# Fitting a nanobody to a bacterial CoA-binding domain

An aspartate sits between a proline and an arginine on one loop of our target, a bacterial CoA-binding domain-containing protein. It offers a negative charge right beside a positive one, in a site that also takes in hydrophobic side chains from nearby loops and helices. Our binder is a 116-residue nanobody. Every structure here is a model, and every effect on binding is an estimate that no experiment has checked.

Target sequence: MWTAPDDATIAQILRDTKTIAIVGVSANPDRPSHGVYRYLAEHSPYRIFLVNPTISELDGKTVYPSLDALPETPDVVDVFRRPEELAGIAQEAIDIGARTLWFQLDLVDLDAANKATEAGLQVVMDRCTEIEFARLGPH

Starting nanobody: EVQLQASGGGLVQAGGSLRLSCAASRSIFFYGYSGWYRQAPGKQRELVASIFSGDSTKYPDSVKGRFAISRDNAENTVYLQMNSLKPEDTAVYYCNTINSYDEEFWGQGTQVTVSS

Modelled complex:
């Protein structure tokens, strides 16, 4: 059963992370997924993978169509997708063996969170990776 | 449904100042993109200030140096400080934000009238 992580847990996730996959990244600089990508690229030590089936390149970096197309398993799957897609993305994160499933602000799916938790993933919901990194991240 | 409420408008003399507020009707955080727009009678709505992740801001030349956007995430509020107001700043002012999955939310407008 999923329970919301405390600050110590979030800090530990952020400290242990080396790779992050941003699912639903937008090429539009006015979108939150783009802003968070740019923030983490500029301020974090993380290697960033970009996932969006509708685009193939952003800033000269490959954008992958799906999590299973990534060249390695990310530590964190950072999700900017509509609520009805969360269950499918959670299953993909489980299948590839990611360490953490992270649903961004206003994204909550308790059944998906419980399933990922039971599979051994850490789950964060309804939080922004940029905000938490600025607050609790390594540095 | 989330609603944004823009407030703080009114009548002000040229050279004066006003501070607009944009607050959410329920908990929503302005972390990514938030913007202020204005629409004068007979004109198209135009951007006057935006704030992005990392607190990067943008302004058109017509207001640069006079308007400042800021946010207070603890209060779920975005502000527009308007200084050195001119009659041509007279318009209805609107705010917006975009959530984590690209859904746009717009506030009801607040009237700003600058008299000469």

Numbering runs sequentially along each chain, without an antibody scheme, and "position" always refers to the nanobody. The aspartate is target D30. The nanobody starts with Y33 and F52 against it, D102 and E104 paired with target R31, and Y101 on a loop around target R82. A script picks the mutations, and each mutant is compared with the baseline, the best design so far.

## CDR1 and its neighbors

The first mutant combines Y to R at position 31, Y to S at position 33, S to K at position 53 and S to A at position 100. The tyrosines touch target I131 and D30, respectively. Binder S53 meets target G35 and hydrogen-bonds to E130, while binder S100 bonds to the backbone of target L105. The set is predicted to impair binding severely and is dropped. No reliable bound arrangement emerges, so the blame cannot be divided.

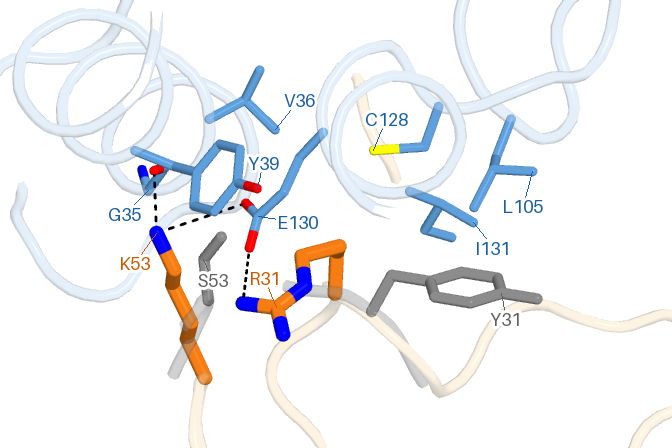
Y to R at position 31 and S to K at position 53 near target G35, E130 and I131, with old side chains gray, new ones orange and target residues blue. Dashes in these pictures mark polar contacts in a single prediction; the text counts only contacts that most of the models share.

Next come G to I at position 32 and Y to P at position 33. The glycine only grazes target P32, and the tyrosine lies against target D30. Predicted binding is about unchanged, so the baseline stays. The isoleucine reaches target L105, while the proline contacts target P32 in place of D30. A gain and a loss may be cancelling.

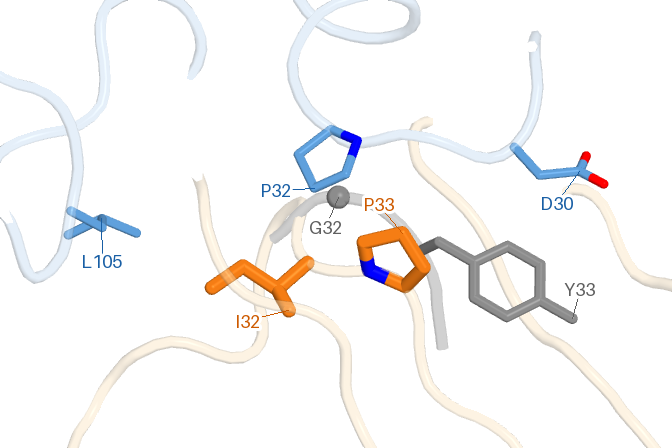
G to I at position 32 and Y to P at position 33, with target D30, P32 and L105.

Another mutant pairs F to L at position 30, which has no consistent target contact, with G to L at position 32, again replacing the glycine near target P32. It is expected to be a stronger binder and becomes the baseline. Binder L30 still makes no lasting contact, but binder L32 nestles against target P32, L105 and C128. Binder S100 also gains target L107, although S53 loses target G35 and D102 loses its salt bridge to target R31. Covering a hydrophobic patch is a plausible explanation, but neither mutation is tested alone.

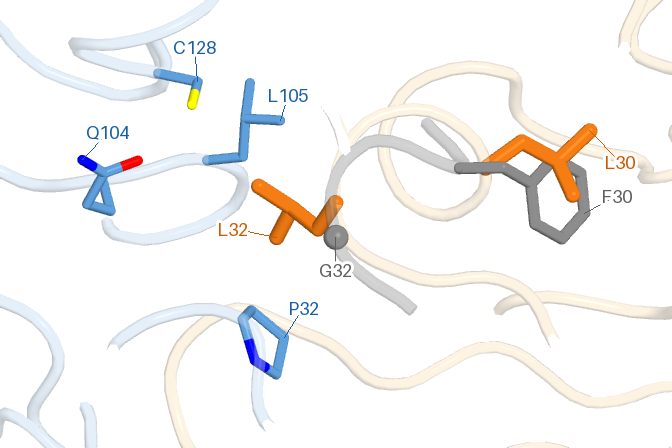
F to L at position 30 and G to L at position 32, with target P32, L105 and C128.

## Around the target's charged loops

R to N at position 26 arrives with F to L at position 52. The arginine forms a salt bridge with target D106, and the phenylalanine rests on target D30. Together they are predicted to be harmless but no help, and are not kept. The asparagine has no regular partner, the leucine still touches target D30, and binder S100 slips off target L107. The salt bridge may be worth little, as is common for exposed ion pairs.

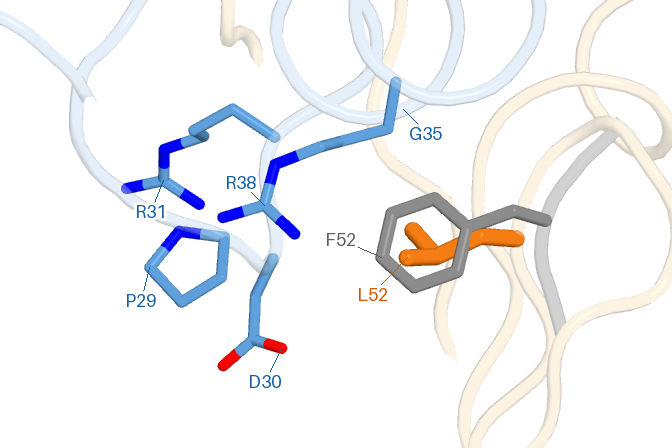
F to L at position 52, with target P29, D30 and G35.

The next pair is I to S at position 28, which contacts target L105, and D to E at position 102, which contacts target R31. Binding is expected to stay much the same, and so does the baseline. The serine just brushes target D106. The longer glutamate forms a salt bridge with target R31 and a hydrogen bond with target S26, and binder S100 trades target L107 for F80. The polar gains may merely offset the lost hydrophobic contact.

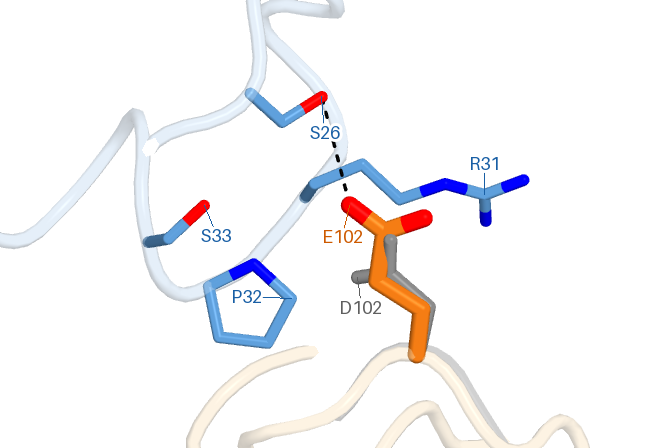
D to E at position 102, with target S26 and R31.

Y to R at position 101 replaces a ring that lies against target R81, R82, P83 and L107. This single mutation is predicted to be very harmful and is discarded. The model finds no dependable way to dock the mutant. A flat ring suits proline, leucine and the flanks of arginines, whereas an incoming arginine probably loses that fit and meets electrostatic repulsion.

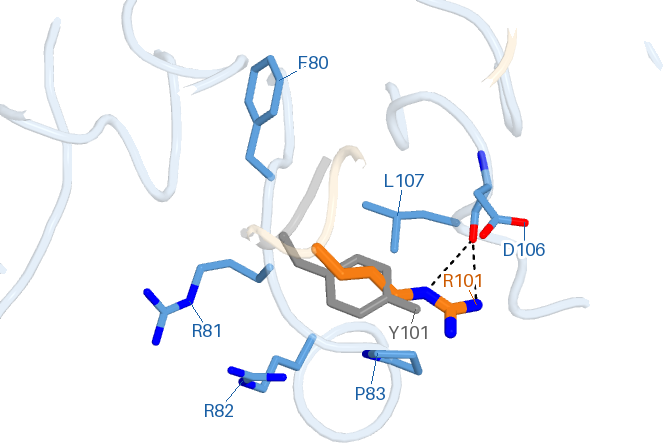
Y to R at position 101, with target R81, R82, P83 and L107.

## CDR2 and the target's helices

G to L at position 54 puts a side chain where there was only a backbone hydrogen bond to target E130. The mutation is predicted to improve binding and joins the baseline. The leucine settles among target Y39, E130, I131 and A134. Burying this largely nonpolar surface seems to outweigh losing both the hydrogen bond and the contact between binder I28 and target L105.

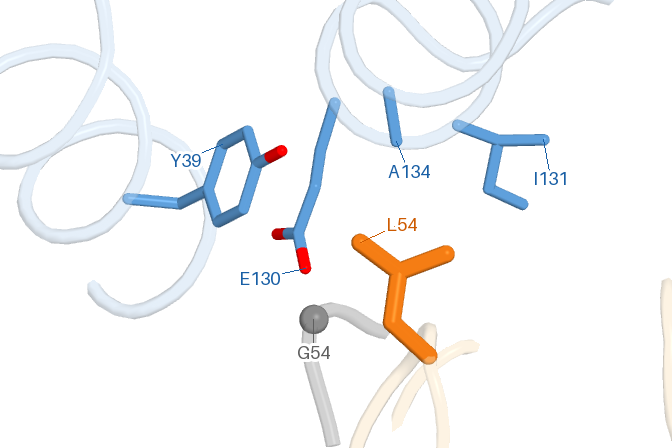
G to L at position 54, with target Y39, E130, I131 and A134.

A broader mutant carries L to N at position 30, S to Y at position 53, L to R at position 54 and Y to V at position 101. Binder L30 skims target L105, D106 and D126, and binder S53 bonds to target E130 and touches I131. Binder L54 and Y101 occupy the patches just described. The result is expected to be a far weaker binder and is set aside. No convincing complex forms. Disturbing both patches at once could explain this, though no one mutation can be singled out.

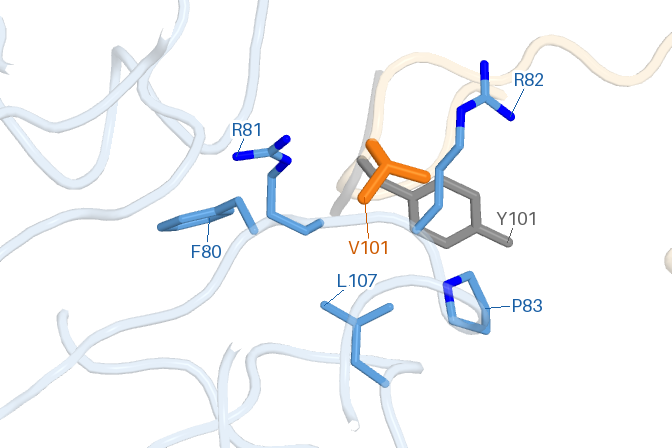
Y to V at position 101, with target R81, R82, P83 and L107.

K to R at position 58 changes a residue that only just reaches target P29 and D30. It is predicted to be helpful and is carried forward. The arginine lies against target P29 and forms a salt bridge with D30, and binder S50 adds a hydrogen bond to the same aspartate. Arginine's broad guanidinium group pairs well with a carboxylate, apparently well enough to tolerate the like charge of target R38 nearby.

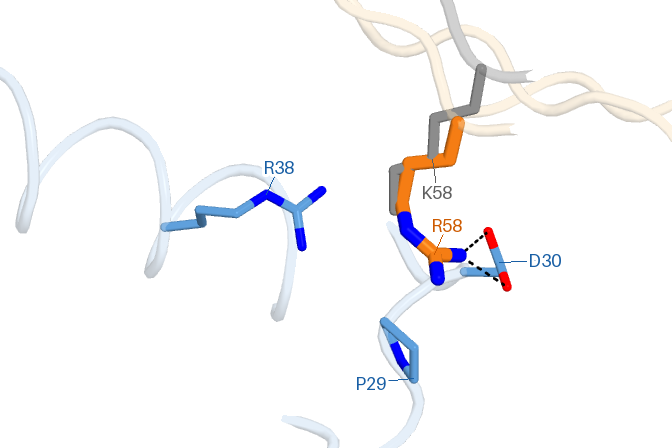
K to R at position 58, with target P29, D30 and R38.

## The target loop around L105

R to L at position 26 replaces an arginine that, in this baseline, makes only glancing contact with target D106. No real change in binding is predicted, so the arginine stays. The leucine finds no stable partner. As with the earlier asparagine, this position appears to contribute little.

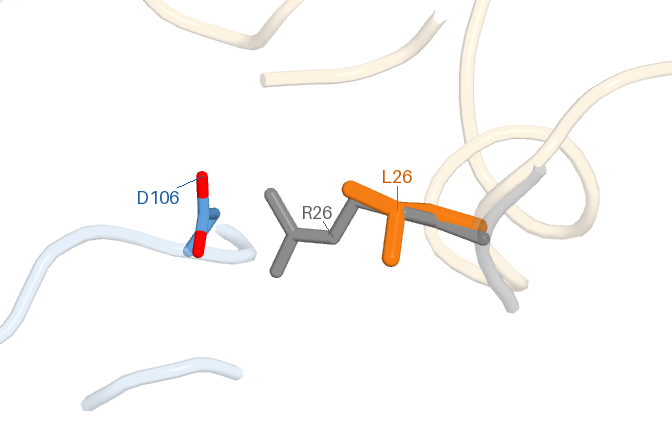
R to L at position 26, with target D106.

The next mutant has Y to L at position 31, S to M at position 34, S to P at position 53 and S to A at position 100. The first two have no persistent target contact in this baseline. Binder S53 bonds to target E130 and touches I131, while binder S100 bonds to the backbone of target L105 and touches L107. The combination is predicted to improve binding, and it becomes the baseline.

The leucine lightly touches target L105, and the methionine has no steady partner. The proline sits against target E130 and I131, and the alanine keeps target L107. Elsewhere, framework residue L47 gains target D30 and binder L54 loses target I131. The serine hydrogen bonds are evidently dispensable here. Proline may stiffen CDR2, but the credit belongs to the whole set.

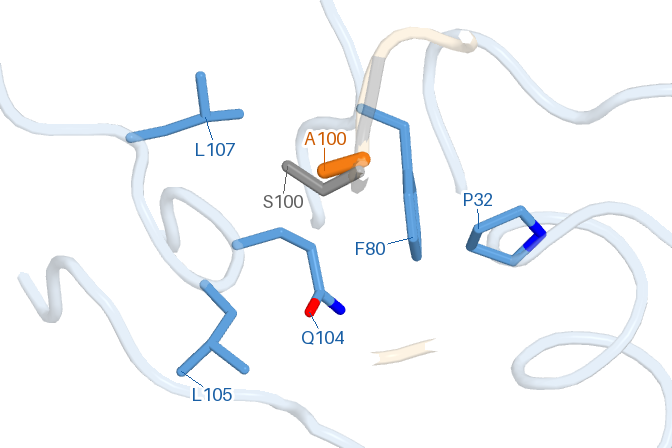
S to A at position 100, with target L105 and L107.

L to M at position 32 comes with I to T at position 98. The leucine covers target P32, L105 and C128, and the isoleucine lies on target R31 and P32. This mutant is expected to be a weaker binder and is not adopted. The threonine keeps its neighbors, but the methionine holds no consistent contact. Binder P53 also loses target E130, and A100 loses target L107. Flexible methionine may fill the patch less well than leucine, though the more polar threonine could share the blame.

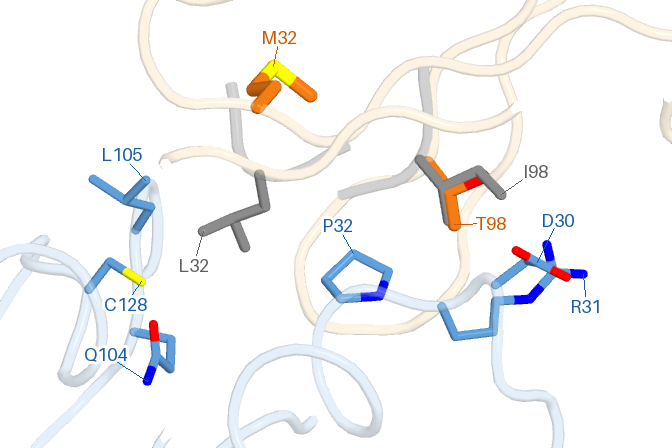
L to M at position 32 and I to T at position 98, with target R31, P32, L105 and C128.

## Across the helices and the central loop

Y replaces L at position 54, where the leucine now touches target Y39, E130 and A134. The mutation is predicted to impair binding, so leucine stays. The tyrosine contacts target E130, I131 and A134 and hydrogen-bonds to the I131 backbone, but misses Y39. Binder L47, P53 and A100 lose target D30, I131 and L107, respectively, with A100 moving to target F80. The bulky ring may nudge the whole nanobody out of its fit.

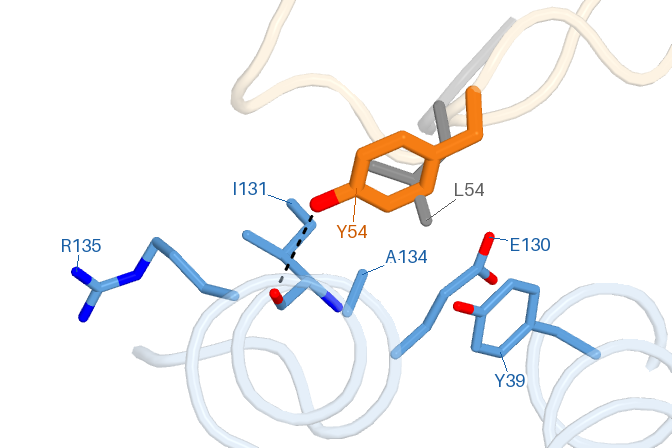
L to Y at position 54, with target Y39, E130, I131 and A134.

Another set makes Y to I at position 33, L to P at position 54, I to L at position 98 and Y to F at position 101. Binder Y33 touches target D30 and P32, L54 sits on the helices, I98 meets target R31 and P32, and Y101 lies along target R81 to P83 and L107. A large drop in binding is predicted, and the baseline stands. The new residues at positions 33, 98 and 101 keep their partners, with the isoleucine adding target R31. The proline, however, comes away from the helices, and binder L47 and S50 lose target D30. These losses are likely contributors, without being isolated.

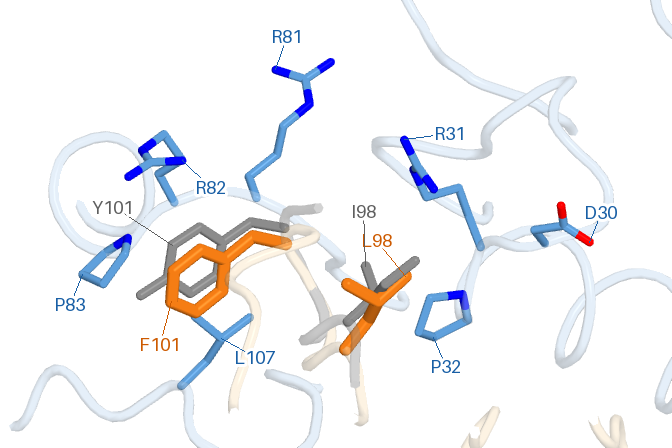
I to L at position 98 and Y to F at position 101, with target R31, P32, R81, R82, P83 and L107.

Then come L to F at position 32, S to H at position 50, R to V at position 58 and A to F at position 100. Binder L32 covers the patch at target L105, S50 and R58 hold target D30, and A100 touches target L107. This is expected to be a much weaker binder and is dropped.

Binder F100 spreads over target P32, F80, Q104, L105 and C128, while binder F32 is left with target L105 and D106. The histidine touches target D30 without the hydrogen bond, and the valine has no lasting contact. Binder Y33 gains target R31, but L47 and F52 lose their hold on the target. The new rings may compete for one patch just as the grip on the aspartate loosens.

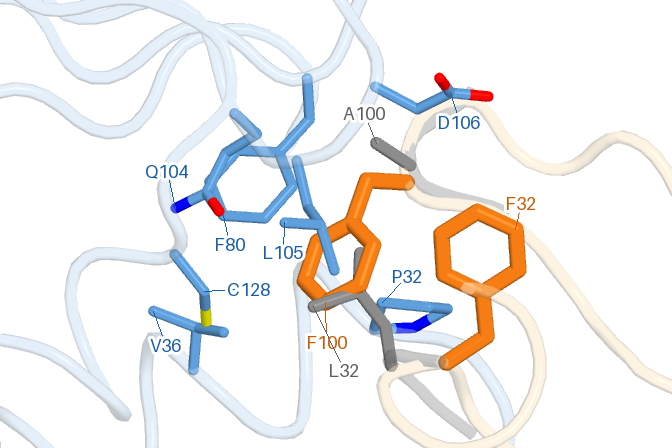
L to F at position 32 and A to F at position 100, with target P32, F80, L105, D106 and C128.

F to E at position 52 swaps out a ring that rests on target D30 and G35. It is predicted to be harmful and is not kept. The glutamate merely skims target P29 and G35. Binder L47 and S50 lose target D30, and Y33 loses target P32. Since leucine was tolerated here in an earlier pair, the trouble is probably a negative charge beside the aspartate, along with lost nonpolar contact.

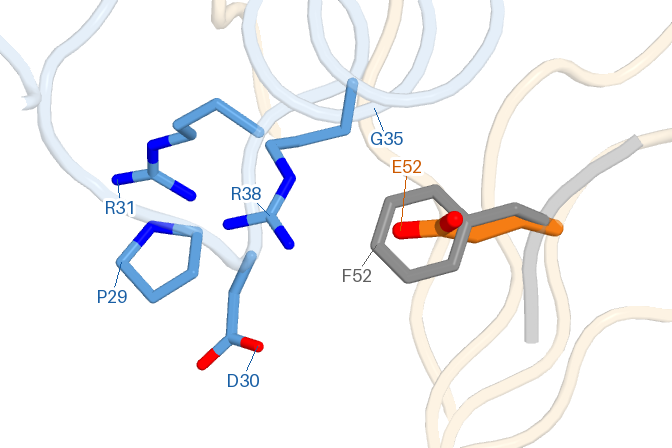
F to E at position 52, with target P29, D30 and G35.

The next combination is P to H at position 53, R to Y at position 58, I to L at position 98 and N to L at position 99. Binder P53 touches target E130 and I131, and R58 engages target P29 and D30. Binder I98 meets target R31 and P32, and N99 grazes target P32. The mutant is predicted to impair binding greatly, leaving the baseline in place.

The histidine keeps only target I131, and the tyrosine has no steady partner. Binder L98 keeps its contacts, and L99 stays marginal. Binder A100 gains target F80, but Y33 loses target P32, and L47 and S50 lose target D30. Unraveling the contacts around the aspartate is one plausible cause.

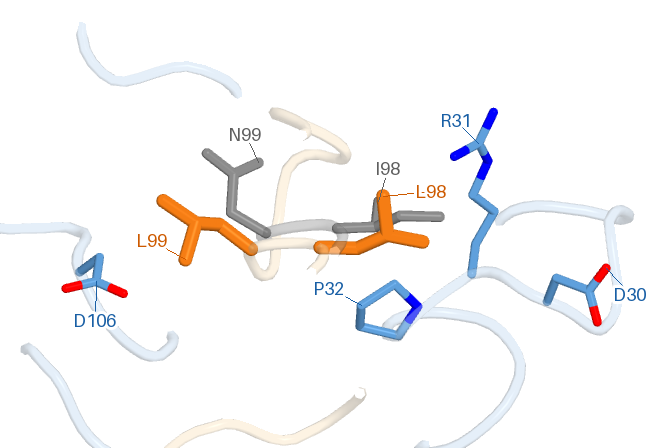
I to L at position 98 and N to L at position 99, with target R31, P32 and D106.

L to R at position 54, on its own this time, replaces the leucine against target Y39, E130 and A134. A weaker binder is expected, and leucine is retained. The arginine keeps those neighbors and makes a backbone hydrogen bond to target E130, so local contacts do not explain the result. Farther off, binder L47 and F52 lose target D30 and A100 loses target L107, suggesting that this larger residue, like tyrosine, shifts the overall fit.

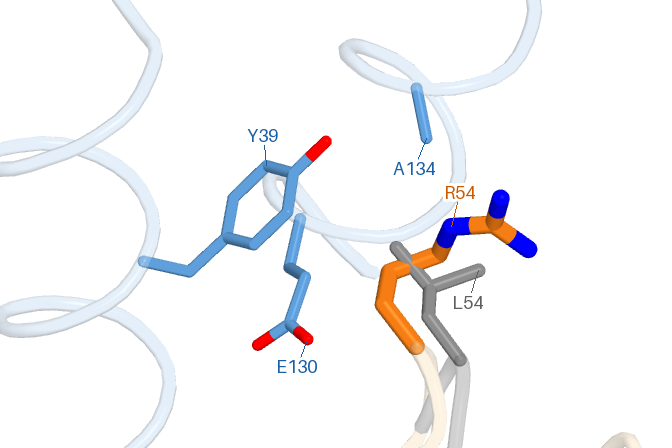
L to R at position 54, with target Y39, E130 and A134.

## What this target wants

The best design carries leucines at positions 30, 31, 32 and 54, plus M34, P53, R58 and A100. It is predicted to bind far better than the starting nanobody, and its interface is modeled with confidence.

Final nanobody: EVQLQASGGGLVQAGGSLRLSCAASRSIFLLLYMGWYRQAPGKQRELVASIFPLDSTRYPDSVKGRFAISRDNAENTVYLQMNSLKPEDTAVYYCNTINAYDEEFWGQGTQVTVSS

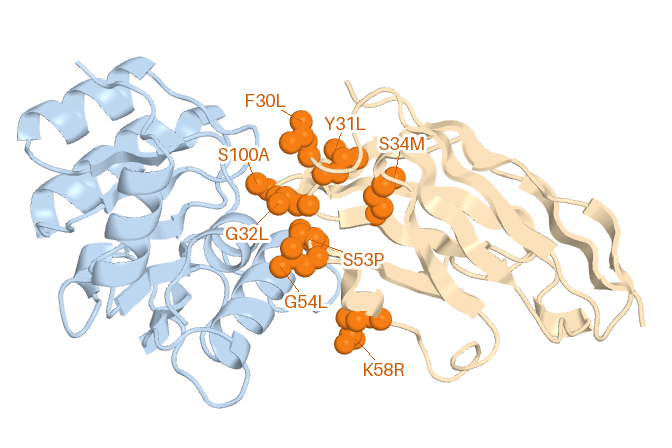
The whole final complex, with the target pale blue, the nanobody pale orange and side chains that differ from the start as orange spheres.

The predictions favor medium-sized hydrophobic side chains on two patches: leucine at position 54 against target Y39, E130 and A134, and, less directly tested, leucine at position 32 against target P32, L105 and C128. Small P53 and A100 fit alongside them, though both arrived as part of a group. Position 101 appears to need an uncharged ring, with tyrosine the best-supported choice, against target R81, R82, P83 and L107.

Around target D30, the models favor arginine at position 58, supported by a hydrogen bond from binder S50 and contacts from Y33, L47 and F52. Next door, binder I98 covers target R31 and P32, while acidic D102 and E104 pair with target R31. Position 26 looks forgiving, despite its salt bridge to target D106 in the final model.

The predictions argue against arginine at position 101, glutamate at position 52, and tyrosine or arginine at position 54. They also discourage mutations that win a local contact while loosening the hold on target D30.